The target is a carboxypeptidase-like regulatory domain-containing protein from Chitinophagaceae, and the sequence used may be just one domain of it. The site is a patch of strands and adjoining loops with both hydrophobic and polar side chains.

Target sequence: MQNKQLLFVLLILFFSSRGIAQADSRTLTGIVTTEHGTPIEGVSVQIKGKRYFSGSQADGIYYIPVKESDSVLVFRYAGYNTQEVKITGEREYNISLRKKTPQFASSFR

The binder is a nanobody (VHH), and its starting design cannot be placed on the target with confidence.

Starting sequence: DVQLQASGGGSVQAGGSLRLSCVASQNIFKFPVMGWYRQVPGSQRERVALIAGDLTRYAGSVEGRFTISRDNAKNSIYLQMNNLKPEDSAVYYCRANNSGSYWGQGTQVTVSS

A model of the two together, with the target as the first chain:
């Protein structure tokens, strides 16, 4: 009795989500650069709230699979300000990172 | 408010050349990444060429025939298209990226055999 109810509920959930699930995963791409257009290798690209990462390649290009429920990409690179980008309907997101403002130890007594 | 004006399209015979121009309403120094895309009716826009700093990247189908360039003094990017083929026929769009993404209106390229 419980197994039949569980199977019926699982079948309903499958059918209810099937049309959306076919469009649920796609691969986003783009290039990560400095503000001057220099490509940056090794930038961490992450879907906000998830553990897995992609990275930018030697030419600054990255690929990251996303689901329709994903809404924000996070770009991190040491020495640069982290940037969050809202996922819209586009497949290509080109990102420029800004260097952090350095704190200079310009004076000692 | 960013406006991109693409021009230079036209009709040529296969093997011919065209040069596309894209003029920005603002200083293109503000756009770290710019590029050219093309679209045939019923298909998605596809990247043809991209320029970012000293890096240029091309679609495999146009590599060796097309050259993207940037002229900051004229607020323009260009696409030199050589040895054109009928499969290069499309509407060509320029794109510029900074914190936003901006598209020009298209310019038609038609290559007859």
């Amino acid at each position: 009795m419980q197994n039949k109810q569980l199977l019926f509920v699982l079948l309903i959930l499958f059918f209810s989500s099937r049309g959306i699930a076919q469009a649920d995963s796609r691969t986003l791409t783009g290039i990560v650069t400095t503000e001057h257009g220099t490509p940056i290798e090794g930038v961490s690209v992450q879907i906000k709230g998830k553990r897995y990462f992609s990275g930018s390649q030697a030419d600054g290009i990255y690929y990251i699979p996303v689901k329709e429920s994903d809404s924000v990409l996070v770009f991190r690179y040491a020495g640069y300000n982290t940037q969050e980008v809202k996922i819209t309907g586009e497949r290509e997101y080109n990102i420029s990172l800004r260097k952090k403002t350095p704190q200079f130890a310009s004076s000692f007594r | 408010d960013v406006q991109l004006q693409a021009s230079g399209g036209g009709s040529v015979q296969a093997g011919g050349s065209l040069r596309l121009s894209c003029v920005a309403s603002q200083n293109i120094f503000k756009f770290p990444v710019m590029g050219w895309y093309r679209q045939v009716p019923g298909s998605q826009r596809e990247r043809v060429a991209l320029i970012a700093g000293d890096l240029t990247r091309y679609a495999g189908s146009v590599e060796g025939r097309f050259t993207i360039s940037r002229d900051n003094a004229k607020n323009s990017i260009y696409l030199q298209m050589n040895n054109l083929k009928p499969e290069d026929s499309a509407v060509y769009y320029c794109r510029a990226n900074n914190s936003g993404s901006y598209w020009g209106q298209g310019t038609q390229v038609t290559v007859s055999s």

All structures and binding outcomes here are computational estimates, and none has been measured. Residues are numbered sequentially along each chain, not by an antibody scheme. Each candidate adds binder mutations to the incumbent, the best design so far.

Candidate 1 carries Val33Ile in CDR1 and Leu55His in CDR2, and is expected to surpass the starting design in binding. A definite pose emerges, with Ile33 against the target's Ile31, Thr33, Asn94 and Ile95, and His55 against its Pro39. Isoleucine's extra carbon may fill this partly hydrophobic patch better than valine, though the two mutations cannot be credited separately. Both carry forward.

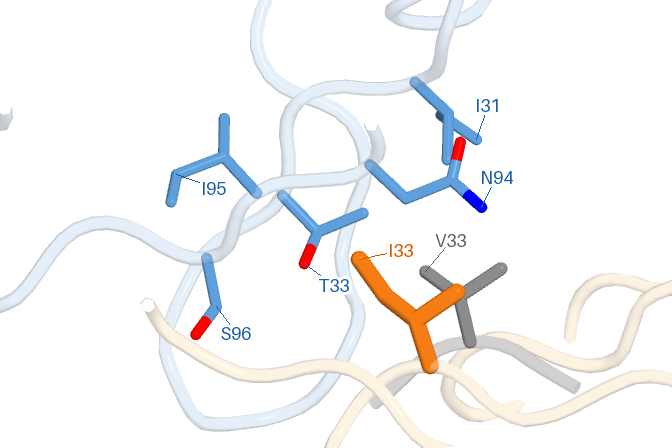
Val33Ile beside target Ile31, Thr33, Asn94 and Ile95, with the old side chain gray, the new one orange and target residues blue. Throughout, dashed lines are the polar contacts of just the one model drawn; the description keeps to bonds found in a majority of the models.

In candidate 2, the CDR1 change Pro32Tyr seems to hurt predicted binding badly. Pro32 rests on the target's Glu35 and Ser96, whereas the tyrosine variant has no reliable pose. Proline is compact and restrains the backbone, so a large aromatic may crowd the site or loosen the loop.

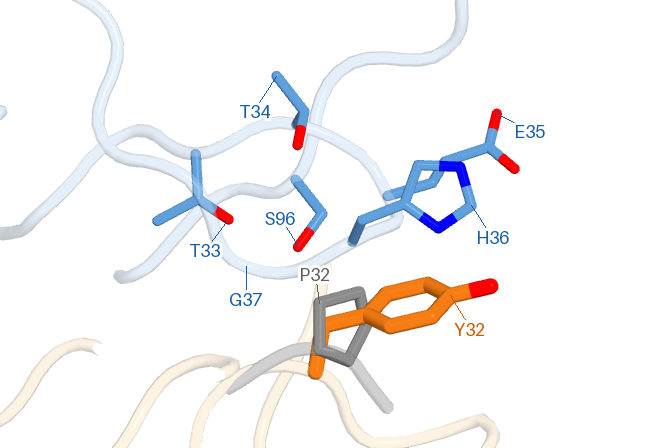
Pro32Tyr with target Thr33 to Gly37 and Ser96.

Candidate 3 pairs His55Leu with Arg57Leu in CDR2, which seems to leave modelled complex formation about level with the incumbent. The leucines keep the old partners, position 55 on the target's Pro39 and position 57 on its Ile61. These contacts appear to need nonpolar surface more than charge. Neither mutation is kept.

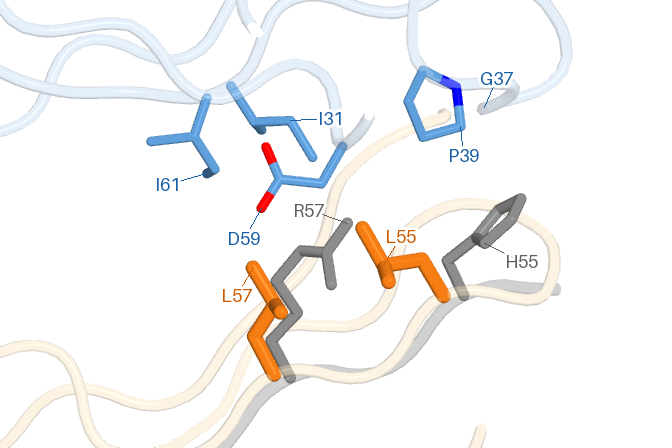
His55Leu and Arg57Leu near target Ile31, Pro39, Asp59 and Ile61.

If Asn97Lys is applied to CDR3, as in candidate 4, binding is predicted to drop sharply. Asn97 lies against the target's Asn94 and hydrogen-bonds to it, but with lysine the complex is no longer confidently modelled. A long, charged chain probably fits poorly where a short amide sits.

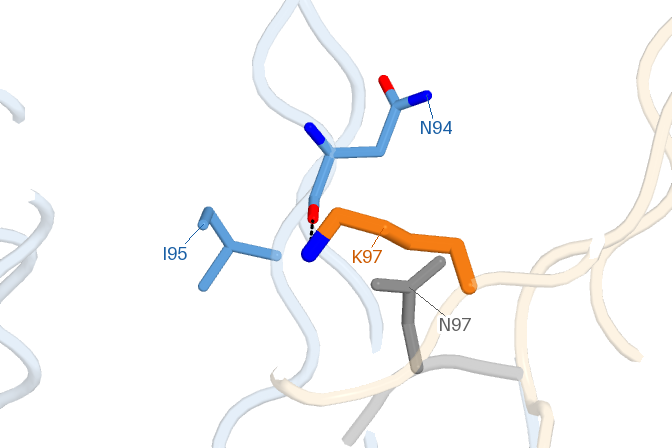
Asn97Lys next to target Asn94 and Ile95.

Given Arg57Gly in CDR2 and Arg95His in CDR3, candidate 5 is expected to fall far short of the incumbent. In the incumbent, Arg57 leans on the target's Ile61, while Arg95 forms a salt bridge with its Glu90 and a hydrogen bond to its Glu92 backbone. The variant has no dependable pose. Glycine removes a packing surface and histidine lacks arginine's reach, but either or both could be responsible.

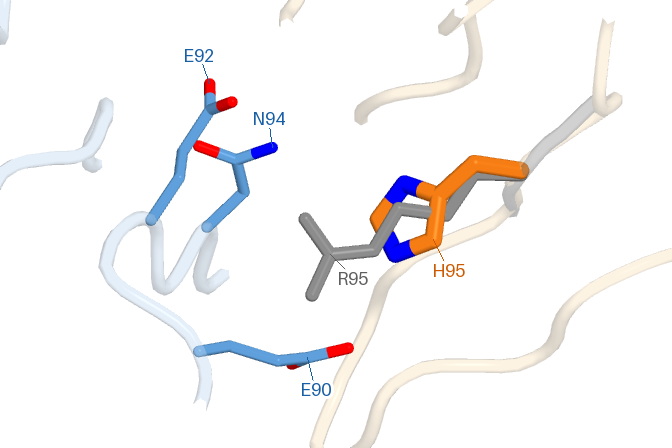
Arg95His, overlaid on the earlier design's pose, with target Glu90, Glu92 and Asn94.

The Ile33Leu change in candidate 6 seems to do serious harm to predicted binding. Ile33 nestles among the target's Ile31, Thr33, Asn94 and Ile95, and leucine leaves the binder's placement uncertain. The two are isomers that branch at different carbons, which suggests that this patch selects for shape as well as hydrophobicity.

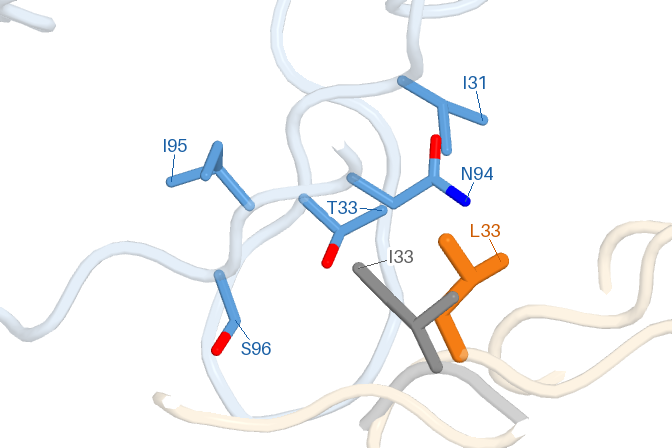
Ile33Leu among target Ile31, Thr33, Asn94, Ile95 and Ser96.

Relative to the incumbent, Ser99Tyr in CDR3 seems to favor modelled complex formation, and candidate 7 takes over. Serine and tyrosine both only graze the target's Gln83, Ile95 and Ser96. Tyrosine offers more surface and a longer reach for its hydroxyl, but the contacts do not explain the gain.

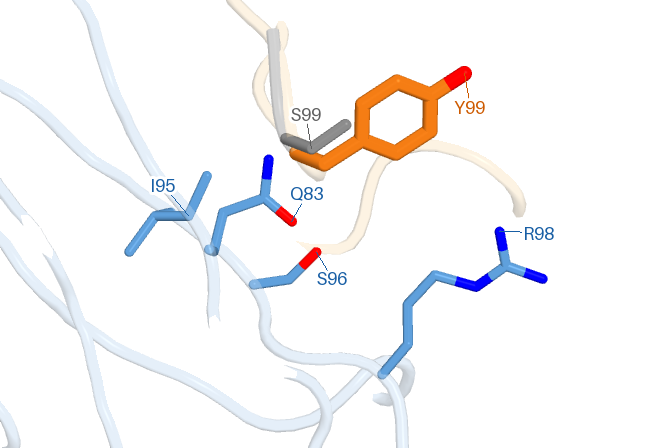
Ser99Tyr near target Gln83, Ile95, Ser96 and Arg98.

With Asn97Thr, candidate 8, predicted binding goes down. Threonine still touches the target's Asn94 but makes no hydrogen bond to it. The binder's Asn98 also loses its backbone hydrogen bonding with target Ser96, and its Ile33 loses touch with target Ile95. Together with the lysine result, this suggests that asparagine helps hold the neighboring residues in register.

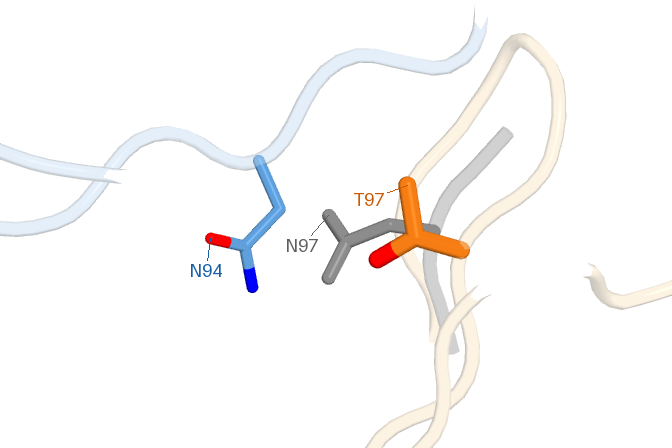
Asn97Thr beside target Asn94.

Given Ile33Arg and Tyr99Arg, candidate 9 is expected to bind far more weakly than the incumbent. No convincing pose remains to replace Ile33's fit against the target's Ile31 and Ile95 or Tyr99's light touch near its Gln83. Burying a charge at position 33 is a plausible cause, although the mutations are not separated.

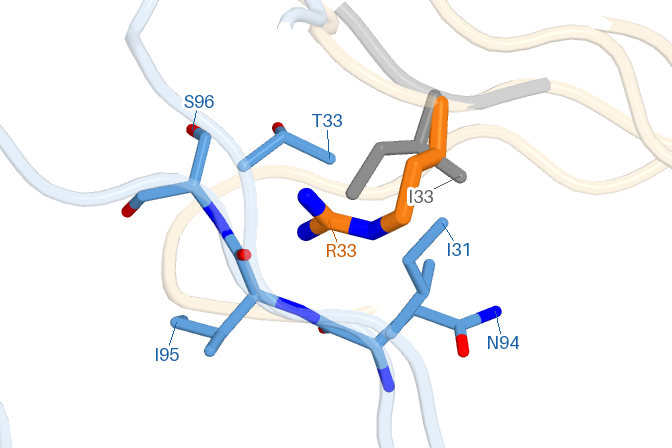
Ile33Arg, overlaid on the earlier design's pose, with target Ile31, Thr33, Asn94 and Ile95.

The Arg95Asn change in candidate 10 seems to help predicted binding, and it joins the incumbent. Asn95 only brushes the target's Asn94, giving up arginine's salt bridge to Glu90 and hydrogen bond to the Glu92 backbone. Hydrogen bonds from binder Asn97 to target Asn94 and from binder Trp103 to target Glu90 also go. In exchange, the framework's Arg45 pairs with target Glu90, and its Gln44 hydrogen-bonds to the target's Gly89 backbone. The smaller side chain may let the framework settle against this acidic loop, so a lost salt bridge need not be a net loss.

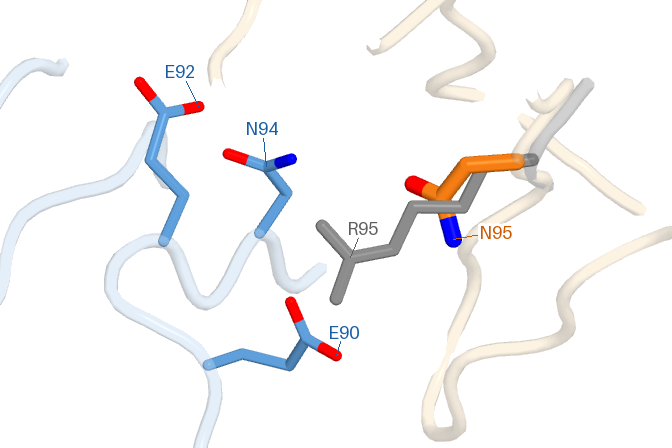
Arg95Asn with target Glu90, Glu92 and Asn94.

In candidate 11, Gly53Ser in CDR2 seems to leave modelled complex formation essentially unaffected. Glycine skims the target's His36 and Gly37, and serine makes firmer contact with Gly37. There appears to be room for a small side chain but little reward, and Gly53 stays.

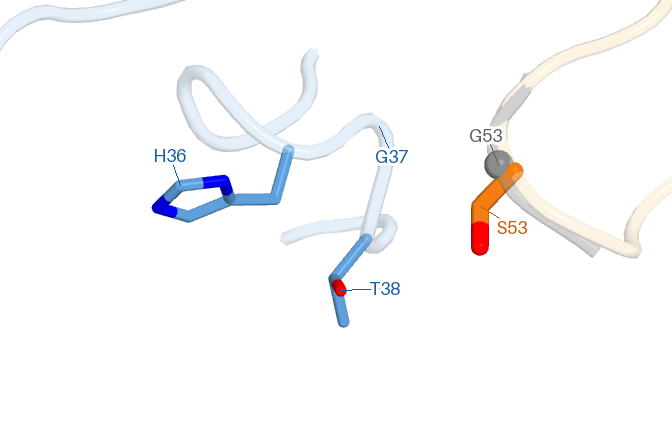
Gly53Ser beside target His36, Gly37 and Thr38.

If Pro32Leu in CDR1 and Leu50Thr in CDR2 are applied together, as in candidate 12, predicted binding falls steeply. Pro32's contact with the target's Glu35 and Ser96 and Leu50's with its Ile31 give way to an unresolved pose. Losing proline's rigidity could contribute, as could a shorter, more polar residue facing Ile31.

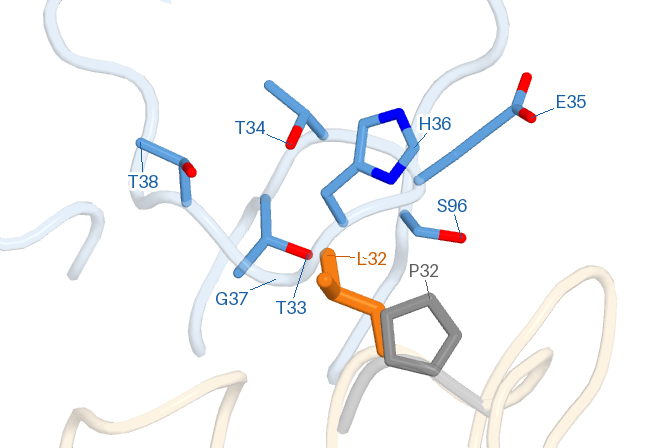
Pro32Leu, overlaid on the earlier design's pose, with target Thr33 to Thr38 and Ser96.

Given Leu50Phe, candidate 13 is expected to trail the incumbent by a wide margin. The ring keeps leucine's contact with the target's Ile31 and also reaches its Ile61. However, the binder's Arg57 comes off Ile61, and its Gln44 loses the bond to target Gly89. The added bulk probably displaces a neighbor and shifts the binder.

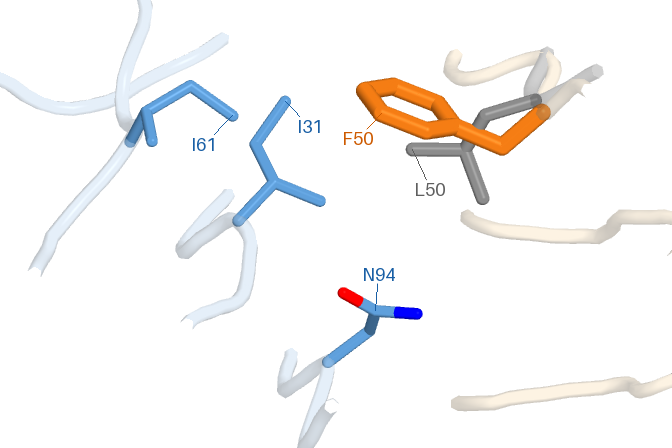
Leu50Phe near target Ile31, Ile61 and Asn94.

Candidate 14 retries Ile33Leu, now alongside Asn95 and Tyr99, and the change again seems to hurt predicted binding severely. Isoleucine's fit against the target's Ile31, Thr33, Asn94 and Ile95 is lost along with any trustworthy pose. The shape preference thus appears to hold in both backgrounds.

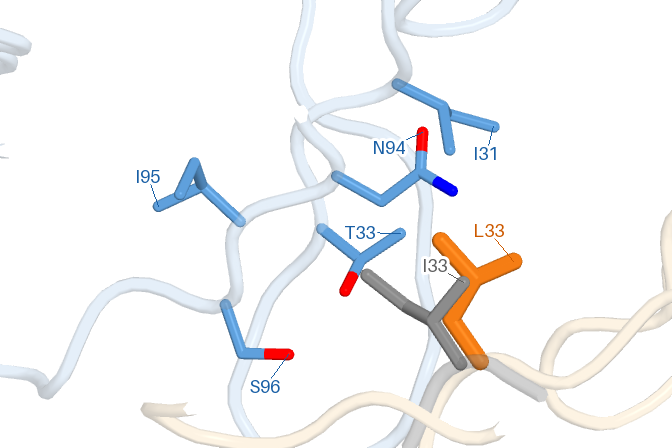
Ile33Leu with target Ile31, Thr33 and Asn94 to Ser96.

Relative to the incumbent, Leu50Lys in candidate 15 seems to strongly disfavor modelled complex formation. Leucine covers the target's Ile31, while the lysine variant finds no clear placement. A charge is likely unwelcome on this hydrophobic spot, and with phenylalanine also faring poorly, both size and polarity appear to matter.

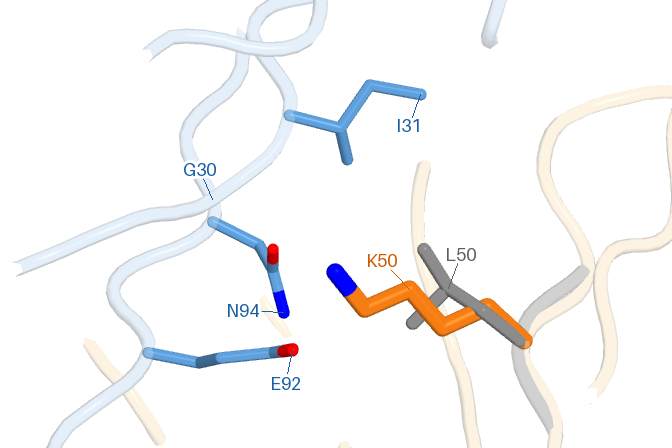
Leu50Lys, overlaid on the earlier design's pose, with target Gly30, Ile31, Glu92 and Asn94.

If Tyr99Leu is applied, as in candidate 16, binding is predicted to go down. In the current incumbent, Tyr99 is well engaged: it hydrogen-bonds to the target's Glu35, lies against Glu35, Ser96 and Arg98, and has a backbone hydrogen bond with Gln83. Leucine only packs against Gln83 and Arg98. Like the original serine, it lacks the combination of a broad ring and a far-reaching hydroxyl, which may explain tyrosine's advantage.

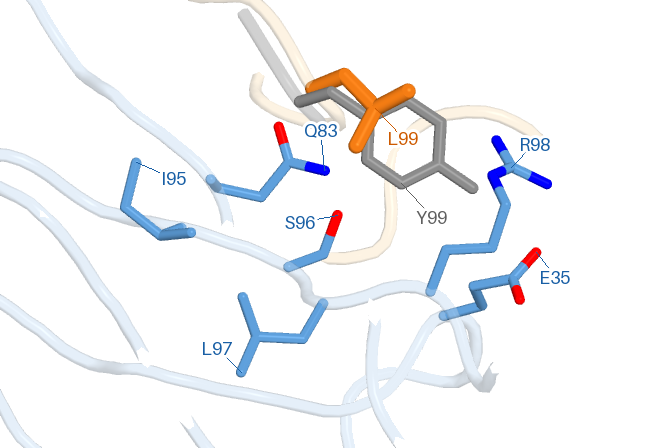
Tyr99Leu among target Glu35, Gln83, Ser96 and Arg98.

Given His55Trp, candidate 17 is expected to fall well below the incumbent in binding. Tryptophan sits on the target's Pro39 as histidine does, and the binder's Tyr99 gains packing on target Gln83, but its Gln44 loses the bond to target Gly89. The larger ring may tilt the binder, though the contacts only partly explain so large a drop.

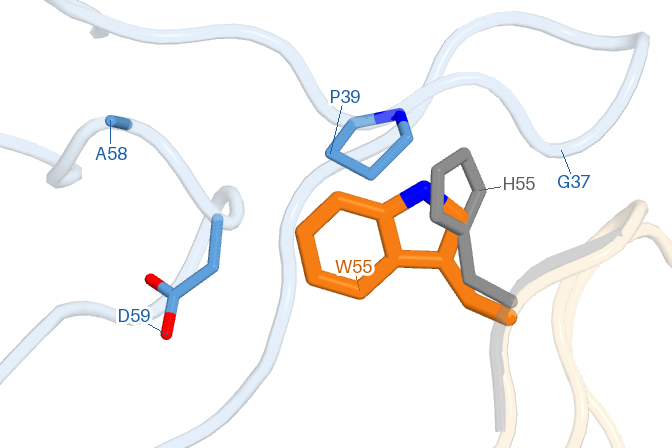
His55Trp near target Gly37, Pro39, Ala58 and Asp59.

The best design overall is candidate 10, which carries Val33Ile, Leu55His, Arg95Asn and Ser99Tyr. It has a confidently modelled interface and is predicted to bind far better than the starting design.

Final sequence: DVQLQASGGGSVQAGGSLRLSCVASQNIFKFPIMGWYRQVPGSQRERVALIAGDHTRYAGSVEGRFTISRDNAKNSIYLQMNNLKPEDSAVYYCNANNYGSYWGQGTQVTVSS

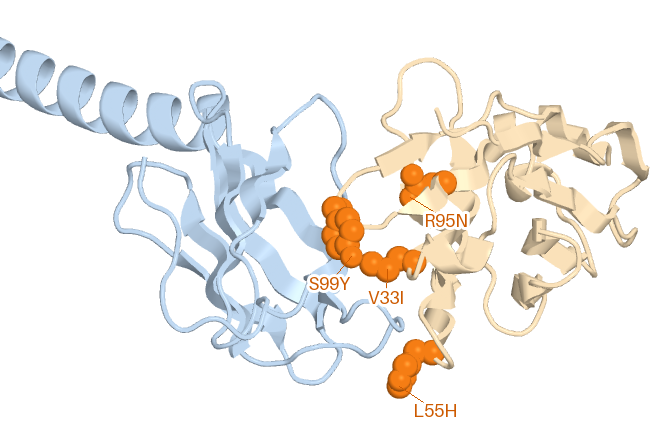
The whole final complex, with the target pale blue, the binder pale orange and side chains that differ from the start as orange spheres.

The predictions favor closely fitted aliphatic side chains over the target's Ile31 and its neighbors: isoleucine at binder position 33 and leucine at 50, with proline retained at 32. At the target's Pro39 and Ile61, they accept either the His55 and Arg57 pair or two leucines. In CDR3, they favor the short Asn95, Asn97 against target Asn94, the Asn98 backbone paired with target Ser96, and Tyr99 reaching target Glu35.

The modelled interface also relies on polar framework residues, although these are never mutated. Binder Arg45 and Arg47 form salt bridges with target Glu90 and Glu92 respectively, and binder Trp103 rests on that Glu90. Binder Tyr37 hydrogen-bonds to target Glu92 and Asn94, and binder Gln44 to target Gly89 and Arg91.

The predictions argue against leucine at binder position 33, bulkier aromatics at 32, 50 or 55, lysine at 50 or 97, and threonine at 97. They favor side chains that fit their own patch while leaving the framework seated on the target's acidic loop.